# Tuning a minibinder against a Methylobacterium DUF6894 protein

The target is a DUF6894 domain-containing protein from Methylobacterium.

Target sequence: MPRFFFDIHDGQFLPDTDGTECADLDAARREAMISLPEIARWIIPRDGDNQAFTVLVRDEGGTVVYTATLTFAGLRLDGAAVAEPSPAG

Starting minibinder: SEELIEWLRDELREAIREAGNFSEEEVEEIVDAVEELVNGDEDTVTITIKGETYTANLFDIIGILISLGVDLPKEVIYALVKQARKKAQ

Backbone model:
């Protein structure tokens, strides 16, 4: 089976040096679609409100053949941050 | 690969030790369980941690360790998720 490499960008670069055998590009795409949320699940609570996780799927030749980005944007609504107007001065 | 497993064992050992709540026997038992899940034929292991017995796959191990205060490096979380996905195929 062809081997694909799933590199992650999430503020830092996390290259996939091992790769995964997938039947074809459609299978690699589905693997990326499943894996990206699973990674984000553990990272978001620890790294905060603004996260972007990009996967770059590379074939054996090193060509990026698929990419996907998952974004998370949280906002605390505690009144002070939202209700704070521009200063009068 | 053998390099990946050795790296993973070392990182897990260090992270679990840093949590400070685990005996050396528990550290090695957890590390050995992860290697068995990655390299072995079984999808789950039975492991006792802090008097609680779990039947756990790789995804479960991530959750158990984090719930018990282990601060897993991001690279380790990524590697564990990737290995868990390979086993699920």
């Amino acid at each position: 089976m062809p081997r694909f490499f799933f590199d992650i960008h999430d503020g830092q670069f996390l290259p996939d040096t091992d790769g995964t055998e997938c039947a074809d590009l459609d299978a690699a795409r589905r693997e990326a679609m499943i894996s990206l949320p699973e990674i984000a699940r553990w990272i978001i609570p620890r790294d905060g409100d603004n996260q972007a996780f990009t996967v770059l799927v590379r074939d054996e030749g090193g060509t990026v053949v698929y990419t996907a980005t998952l974004t998370f944007a949280g906002l605390r609504l505690d009144g002070a941050a939202v209700a704070e107007p521009s200063p009068a001065g | 690969s053998e390099e990946l497993i050795e790296w993973l064992r070392d990182e897990l050992r260090e992270a679990i030790r840093e949590a400070g709540n685990f005996s050396e026997e528990e550290v090695e038992e957890i590390v050995d369980a992860v290697e068995e899940l990655v390299n072995g034929d079984e999808d789950t292991v039975t492991i006792t941690i802090k008097g609680e017995t779990y039947t756990a796959n790789l995804f479960d191990i991530i959750g158990i360790l984090i719930s018990l205060g282990v601060d897993l490096p991001k690279e380790v979380i990524y590697a564990l998720v990737k290995q868990a996905r390979k086993k699920a195929q």

All structures and effects on binding described here come from a structure prediction model, not from laboratory measurements.

## Step 1: Serine in place of Glu75

Problem: Glu75, on the binder's fourth helix, hydrogen-bonds to the target's Gln12 and rests against its Leu14. What does a short serine do here?

Solution: The swap is predicted to be beneficial and enters the baseline, the best design so far. Ser75 gives up the hydrogen bond and only grazes Leu14, so the contacts do not explain the gain.

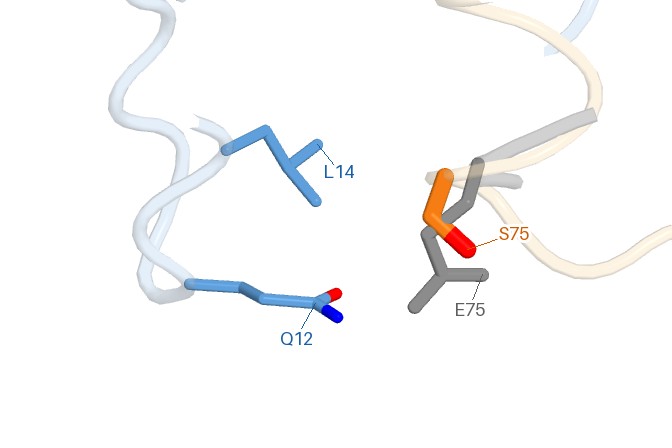
Serine (orange) in place of Glu75 (gray), with the target's Gln12 and Leu14 in blue. These views use one predicted model apiece and draw its polar contacts as dashes; some don't hold up in repeat predictions, and the text doesn't count them.

## Step 2: Alanine in place of Val81

Problem: Further along that helix, Val81 sits against the target's Ile39. How does the smaller alanine compare?

Solution: The modelled interaction gets weaker, so valine stays. Ala81 has no consistent contact with the target, although the binder's Ile77 now reaches Ile39. A methyl group is probably too small to cover this hydrophobic spot.

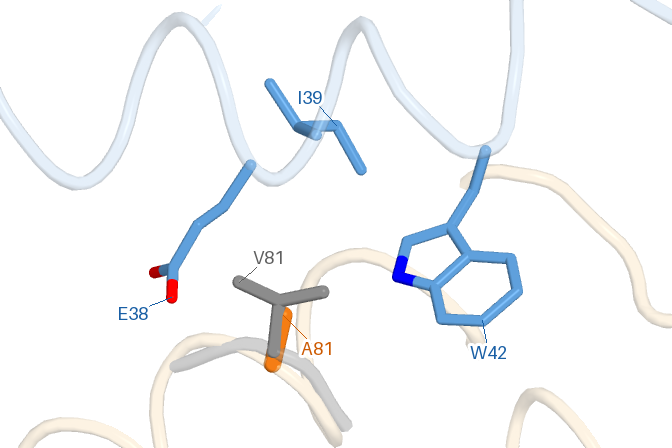
Alanine in place of Val81, near the target's Glu38, Ile39 and Trp42.

## Step 3: Arginine in place of Lys74

Problem: Early in the fourth helix, Lys74 forms salt bridges with the target's Asp10 and Asp47 and touches its Leu14 and Ile43. Does a different positive side chain matter?

Solution: Arginine is predicted to be beneficial and joins the baseline. It keeps the salt bridges and the Ile43 contact and adds a hydrogen bond to the target's Gln51, while the binder's Tyr78 settles against Asp10. Its broad guanidinium group likely reaches more partners, outweighing the nearby positive charge of the target's Arg46.

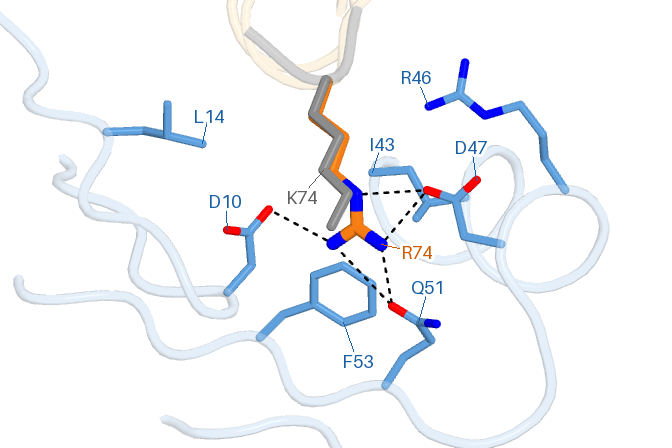
Arginine in place of Lys74, among the target's Asp10, Ile43, Arg46, Asp47 and Gln51.

## Step 4: Phenylalanine in place of Arg85

Problem: Late in the same helix, Arg85 lies against the target's Glu31 and Ile34, forming a salt bridge with the glutamate. What happens with an aromatic ring?

Solution: The modelled interaction gets much weaker, and the swap is dropped. Phe85 touches the same residues plus the target's Ser35 and Glu38, but the salt bridge is gone. A nonpolar ring between acidic side chains seems a poor trade for a charge pair.

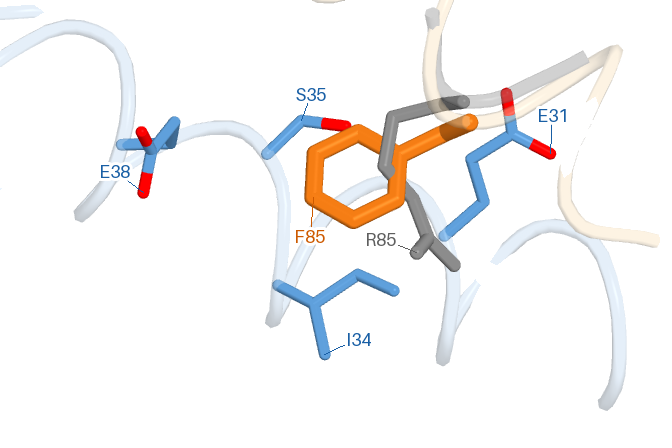
Phenylalanine in place of Arg85, beside the target's Glu31, Ile34, Ser35 and Glu38.

## Step 5: Asparagine in place of Phe59

Problem: On the binder's third helix, Phe59 leans on the target's Glu38. How does a small polar amide fare?

Solution: The modelled interaction gets stronger, and Asn59 is carried forward. It only brushes the target's Trp42. Elsewhere, the binder's Ile77 gains contact with the target's Ile43, and the binder's Lys82 loses a hydrogen bond to the backbone of the target's Phe6. The benefit may come from removing a greasy ring from beside a charged group.

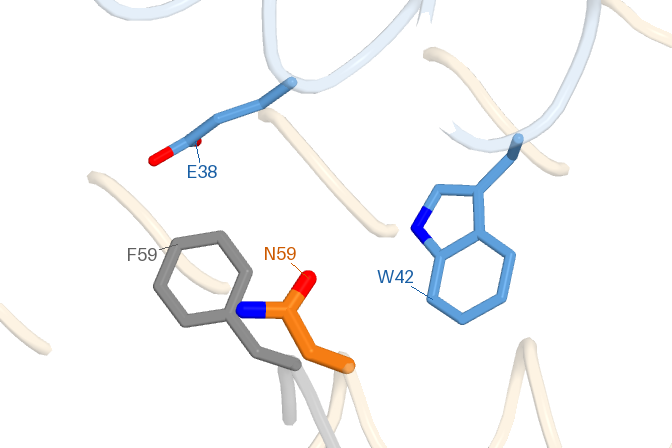
Asparagine in place of Phe59, with the target's Glu38 and Trp42.

## Step 6: Lysine in place of Arg74

Problem: The binder's Arg74 pairs with the target's Asp10 and Asp47, touches Ile43 and hydrogen-bonds to Gln51. With Asn59 present, what does returning to lysine do?

Solution: The reversal is predicted to be deleterious, so arginine remains. Lysine keeps the salt bridges but misses Gln51, and the binder's Tyr78 no longer rests on Asp10 or Ile43. Charge alone is apparently only part of what arginine offers.

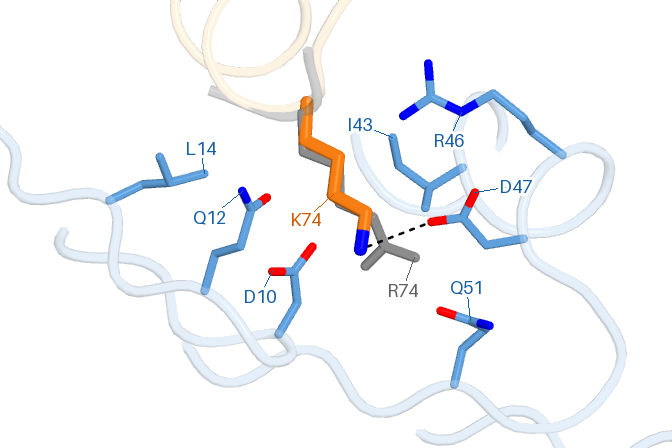
Lysine in place of Arg74, near the target's Asp10, Ile43, Asp47 and Gln51.

## Step 7: Threonine in place of Arg74

Problem: While bridging the target's Asp10 and Asp47, the binder's Arg74 sits close to a like charge, the target's Arg46. What about a short, uncharged residue?

Solution: The modelled interaction weakens, leaving the baseline unchanged. Thr74 hydrogen-bonds to Arg46 and touches the target's Leu14 and Ile43, but forms no salt bridges. The binder's Asp71 also loses its pairing with Arg46, and its Tyr78 lets go of Asp10, bonding instead to the backbone of the target's Phe6. The lost charge pairs probably outweigh these additions.

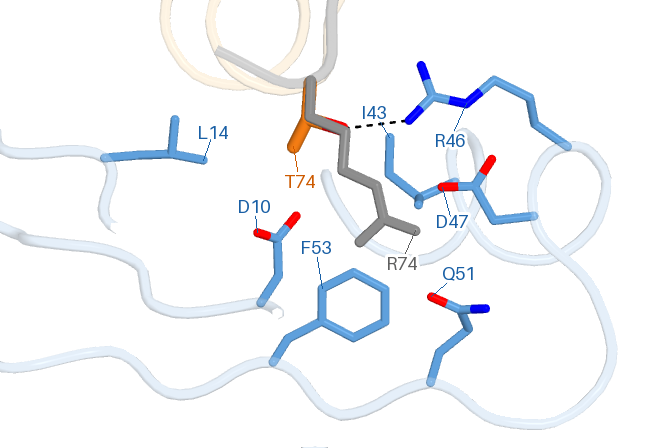
Threonine in place of Arg74, with the target's Asp10, Leu14, Ile43, Arg46 and Asp47.

## Step 8: Lysine in place of Glu14

Problem: The binder's Glu14, on its first helix, has no lasting contact with the target. Does reversing its charge register?

Solution: The swap is predicted to be neutral and is not kept. Lys14 also stays clear of the target, which likely explains the result. The binder's Leu4 loses contact with the target's Asp18 at no apparent cost.

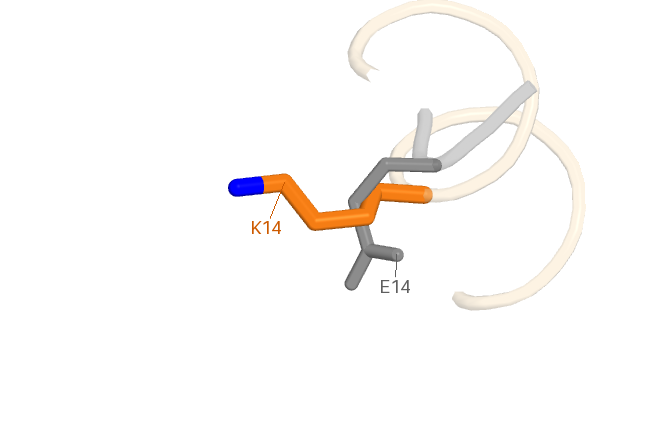
Lysine in place of Glu14, with no target residue close enough to draw.

## Step 9: Leucine in place of Tyr78

Problem: Tyr78, on the fourth helix, nestles among the target's Ile8, Asp10, Leu14, Ile39 and Ile43 and hydrogen-bonds to Asp10. How does leucine suit this mostly hydrophobic patch?

Solution: It is predicted to be strongly deleterious, so tyrosine stays. Leu78 still meets Ile8, Leu14 and Ile39, but neither Asp10 nor Ile43. The binder's Arg74 makes closer contact with Asp10, while its Ser1 and Leu4 lose the target's Asp18. The site appears to need the ring's reach, its hydroxyl, or both.

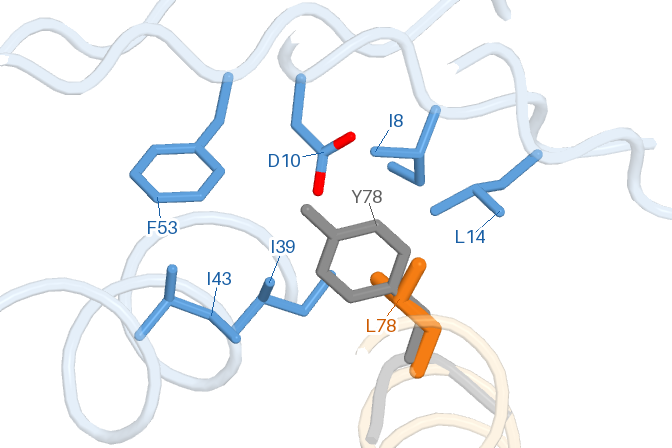
Leucine in place of Tyr78, among the target's Ile8, Asp10, Leu14, Ile39 and Ile43.

## Step 10: Threonine in place of Arg85

Problem: The binder's Arg85 still pairs with the target's Glu31 and lies along its Ile34. What does a small polar side chain do there?

Solution: The modelled interaction gets weaker, and the baseline keeps arginine. Thr85 touches Glu31 and Ile34 and hydrogen-bonds to the target's Ser35. The binder's Val81 and Lys82 gain contacts too. Like phenylalanine, however, threonine loses the salt bridge, which suggests that charge is what counts here.

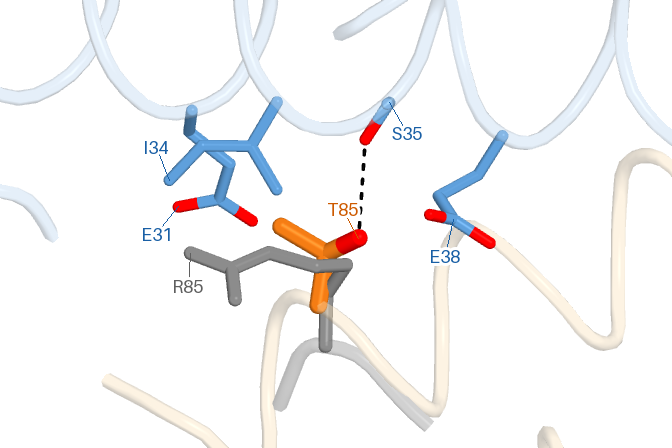
Threonine in place of Arg85, beside the target's Glu31, Ile34, Ser35 and Glu38.

## Step 11: Aspartate in place of Leu72

Problem: Leu72, in the loop before the fourth helix, hydrogen-bonds through its backbone to the target's Arg46. What follows from putting a negative charge here?

Solution: The swap is predicted to be highly deleterious and is discarded. The binder can no longer be placed reliably on the target, so there are no contacts to interpret. One possibility is that leucine's side chain helps hold the loop and adjoining helices in shape.

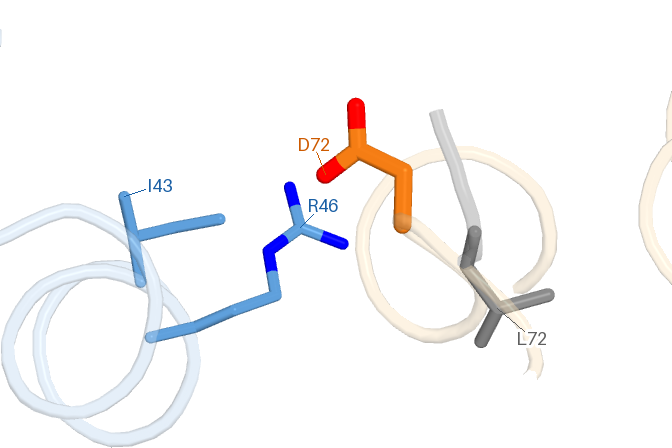
Aspartate in place of Leu72, overlaid on the earlier design's pose, with the target's Ile43 and Arg46.

## Step 12: Leucine in place of Ile66

Problem: Ile66, on the third helix, presses against the target's Trp42. Does a residue of equal size but different branching change anything?

Solution: The modelled interaction gets stronger, and Leu66 enters the baseline. It touches the same tryptophan, so the contacts alone give no explanation. Leucine may fit the ring more comfortably, or its greater preference for helices may help.

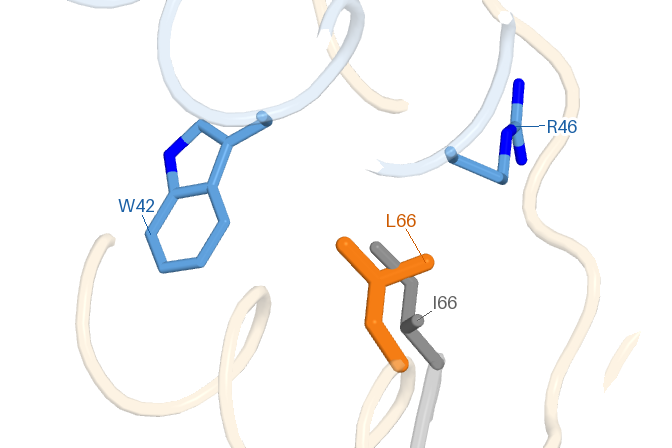
Leucine in place of Ile66, near the target's Trp42 and Arg46.

## Step 13: Aspartate in place of Asn59

Problem: The binder's Asn59 makes only glancing contact with the target's Trp42. How does its acidic counterpart compare?

Solution: The predicted effect is neutral, and asparagine stays. Asp59 lies near the like charge of the target's Glu38 without an evident penalty. This position seems to accept a small polar residue, whether neutral or acidic.

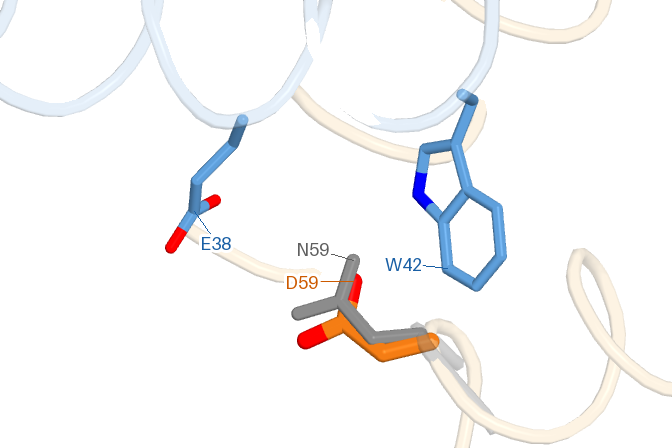
Aspartate in place of Asn59, with the target's Glu38 and Trp42.

## Step 14: Glutamate in place of Arg74

Problem: The binder's Arg74 engages the target's Asp10, Ile43, Asp47 and Gln51, with Arg46 close by. What happens when its charge is reversed?

Solution: Glutamate is predicted to be deleterious and is not adopted. It touches the target's Gln12, Leu14 and Ile43, but faces Asp10 and Asp47 with a like charge. Neighboring contacts shift, and the binder's Tyr78 loses its hold on Asp10. Replacing attraction with repulsion is the likely cost.

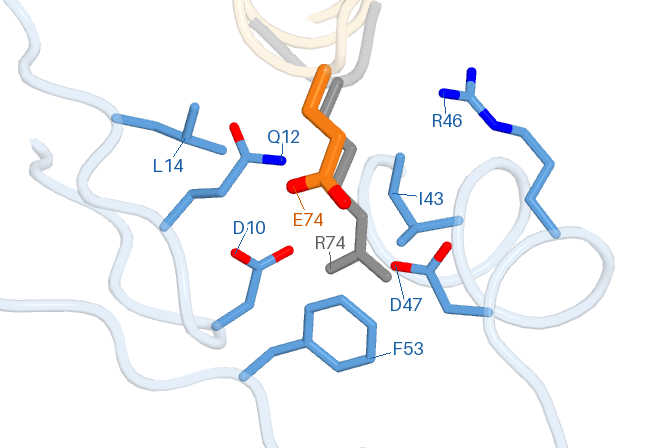
Glutamate in place of Arg74, among the target's Asp10, Gln12, Leu14, Ile43 and Asp47.

## Step 15: Lysine in place of Arg74, alongside Leu66

Problem: In the baseline that now carries Leu66, Arg74 retains its salt bridges to the target's Asp10 and Asp47 and its bond to Gln51. How does lysine do in this setting?

Solution: The modelled interaction gets much weaker, so arginine is retained. As in step 6, the salt bridges survive, but the Gln51 bond disappears and the binder's Tyr78 stops resting on Asp10. These losses plausibly account for the direction, though not for the larger drop this time.

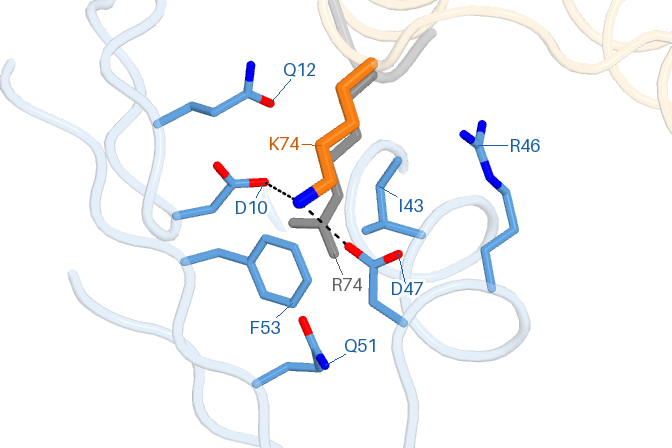
Lysine in place of Arg74, beside the target's Asp10, Ile43, Asp47 and Gln51.

## Step 16: Arginine in place of Gln89

Problem: Gln89, at the binder's C-terminus, hydrogen-bonds to the target's Glu31. What does a positive charge do here?

Solution: The swap is predicted to be neutral, and glutamine stays. Arg89 forms a salt bridge with Glu31 and a hydrogen bond to the backbone of the target's Glu21. Such contacts may be worth little at a chain end, which tends to be mobile.

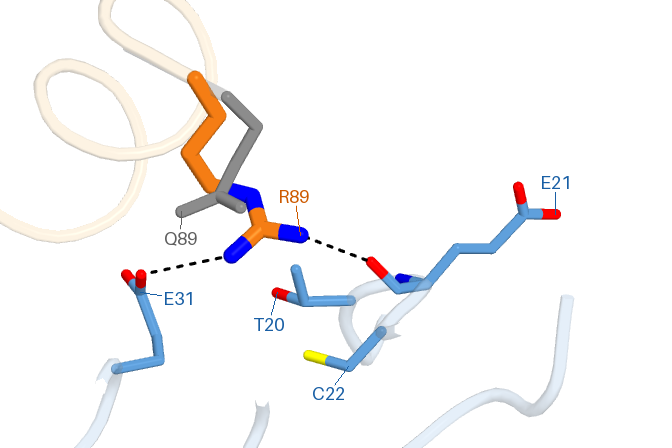
Arginine in place of Gln89, near the target's Thr20, Glu21, Cys22 and Glu31.

## The final design and what the target wants

The best design is the baseline from step 12, with asparagine in place of Phe59, leucine in place of Ile66, arginine in place of Lys74 and serine in place of Glu75. Its modelled interaction is much stronger than the starting design's, and its interface is predicted with confidence.

Final minibinder: SEELIEWLRDELREAIREAGNFSEEEVEEIVDAVEELVNGDEDTVTITIKGETYTANLNDIIGILLSLGVDLPRSVIYALVKQARKKAQ

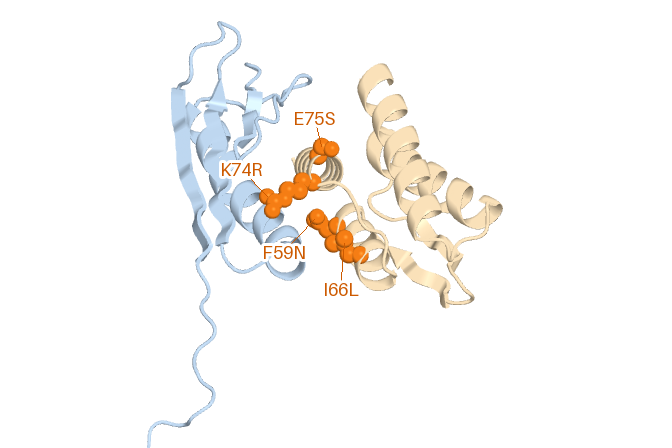
The final complex, with the target in pale blue, the binder in pale orange and the side chains that differ from the start as orange spheres.

The predictions favor an interface carried by the binder's fourth helix. Position 74 does best with arginine, which pairs with the target's Asp10 and Asp47 and also reaches Gln51. Position 78 prefers tyrosine, spanning the target's Ile8, Leu14, Ile39 and Ile43 while bonding to Asp10. Position 81 favors valine's hydrophobic bulk against Ile39, and position 85 favors arginine opposite the target's Glu31.

Outside that helix, the predictions favor leucine at 66 against the target's Trp42, leucine at loop position 72, and a small polar residue at 59. They argue against aspartate at 72, smaller side chains at 78 or 81, losing the positive charge at 85, and replacing Arg74, even with lysine.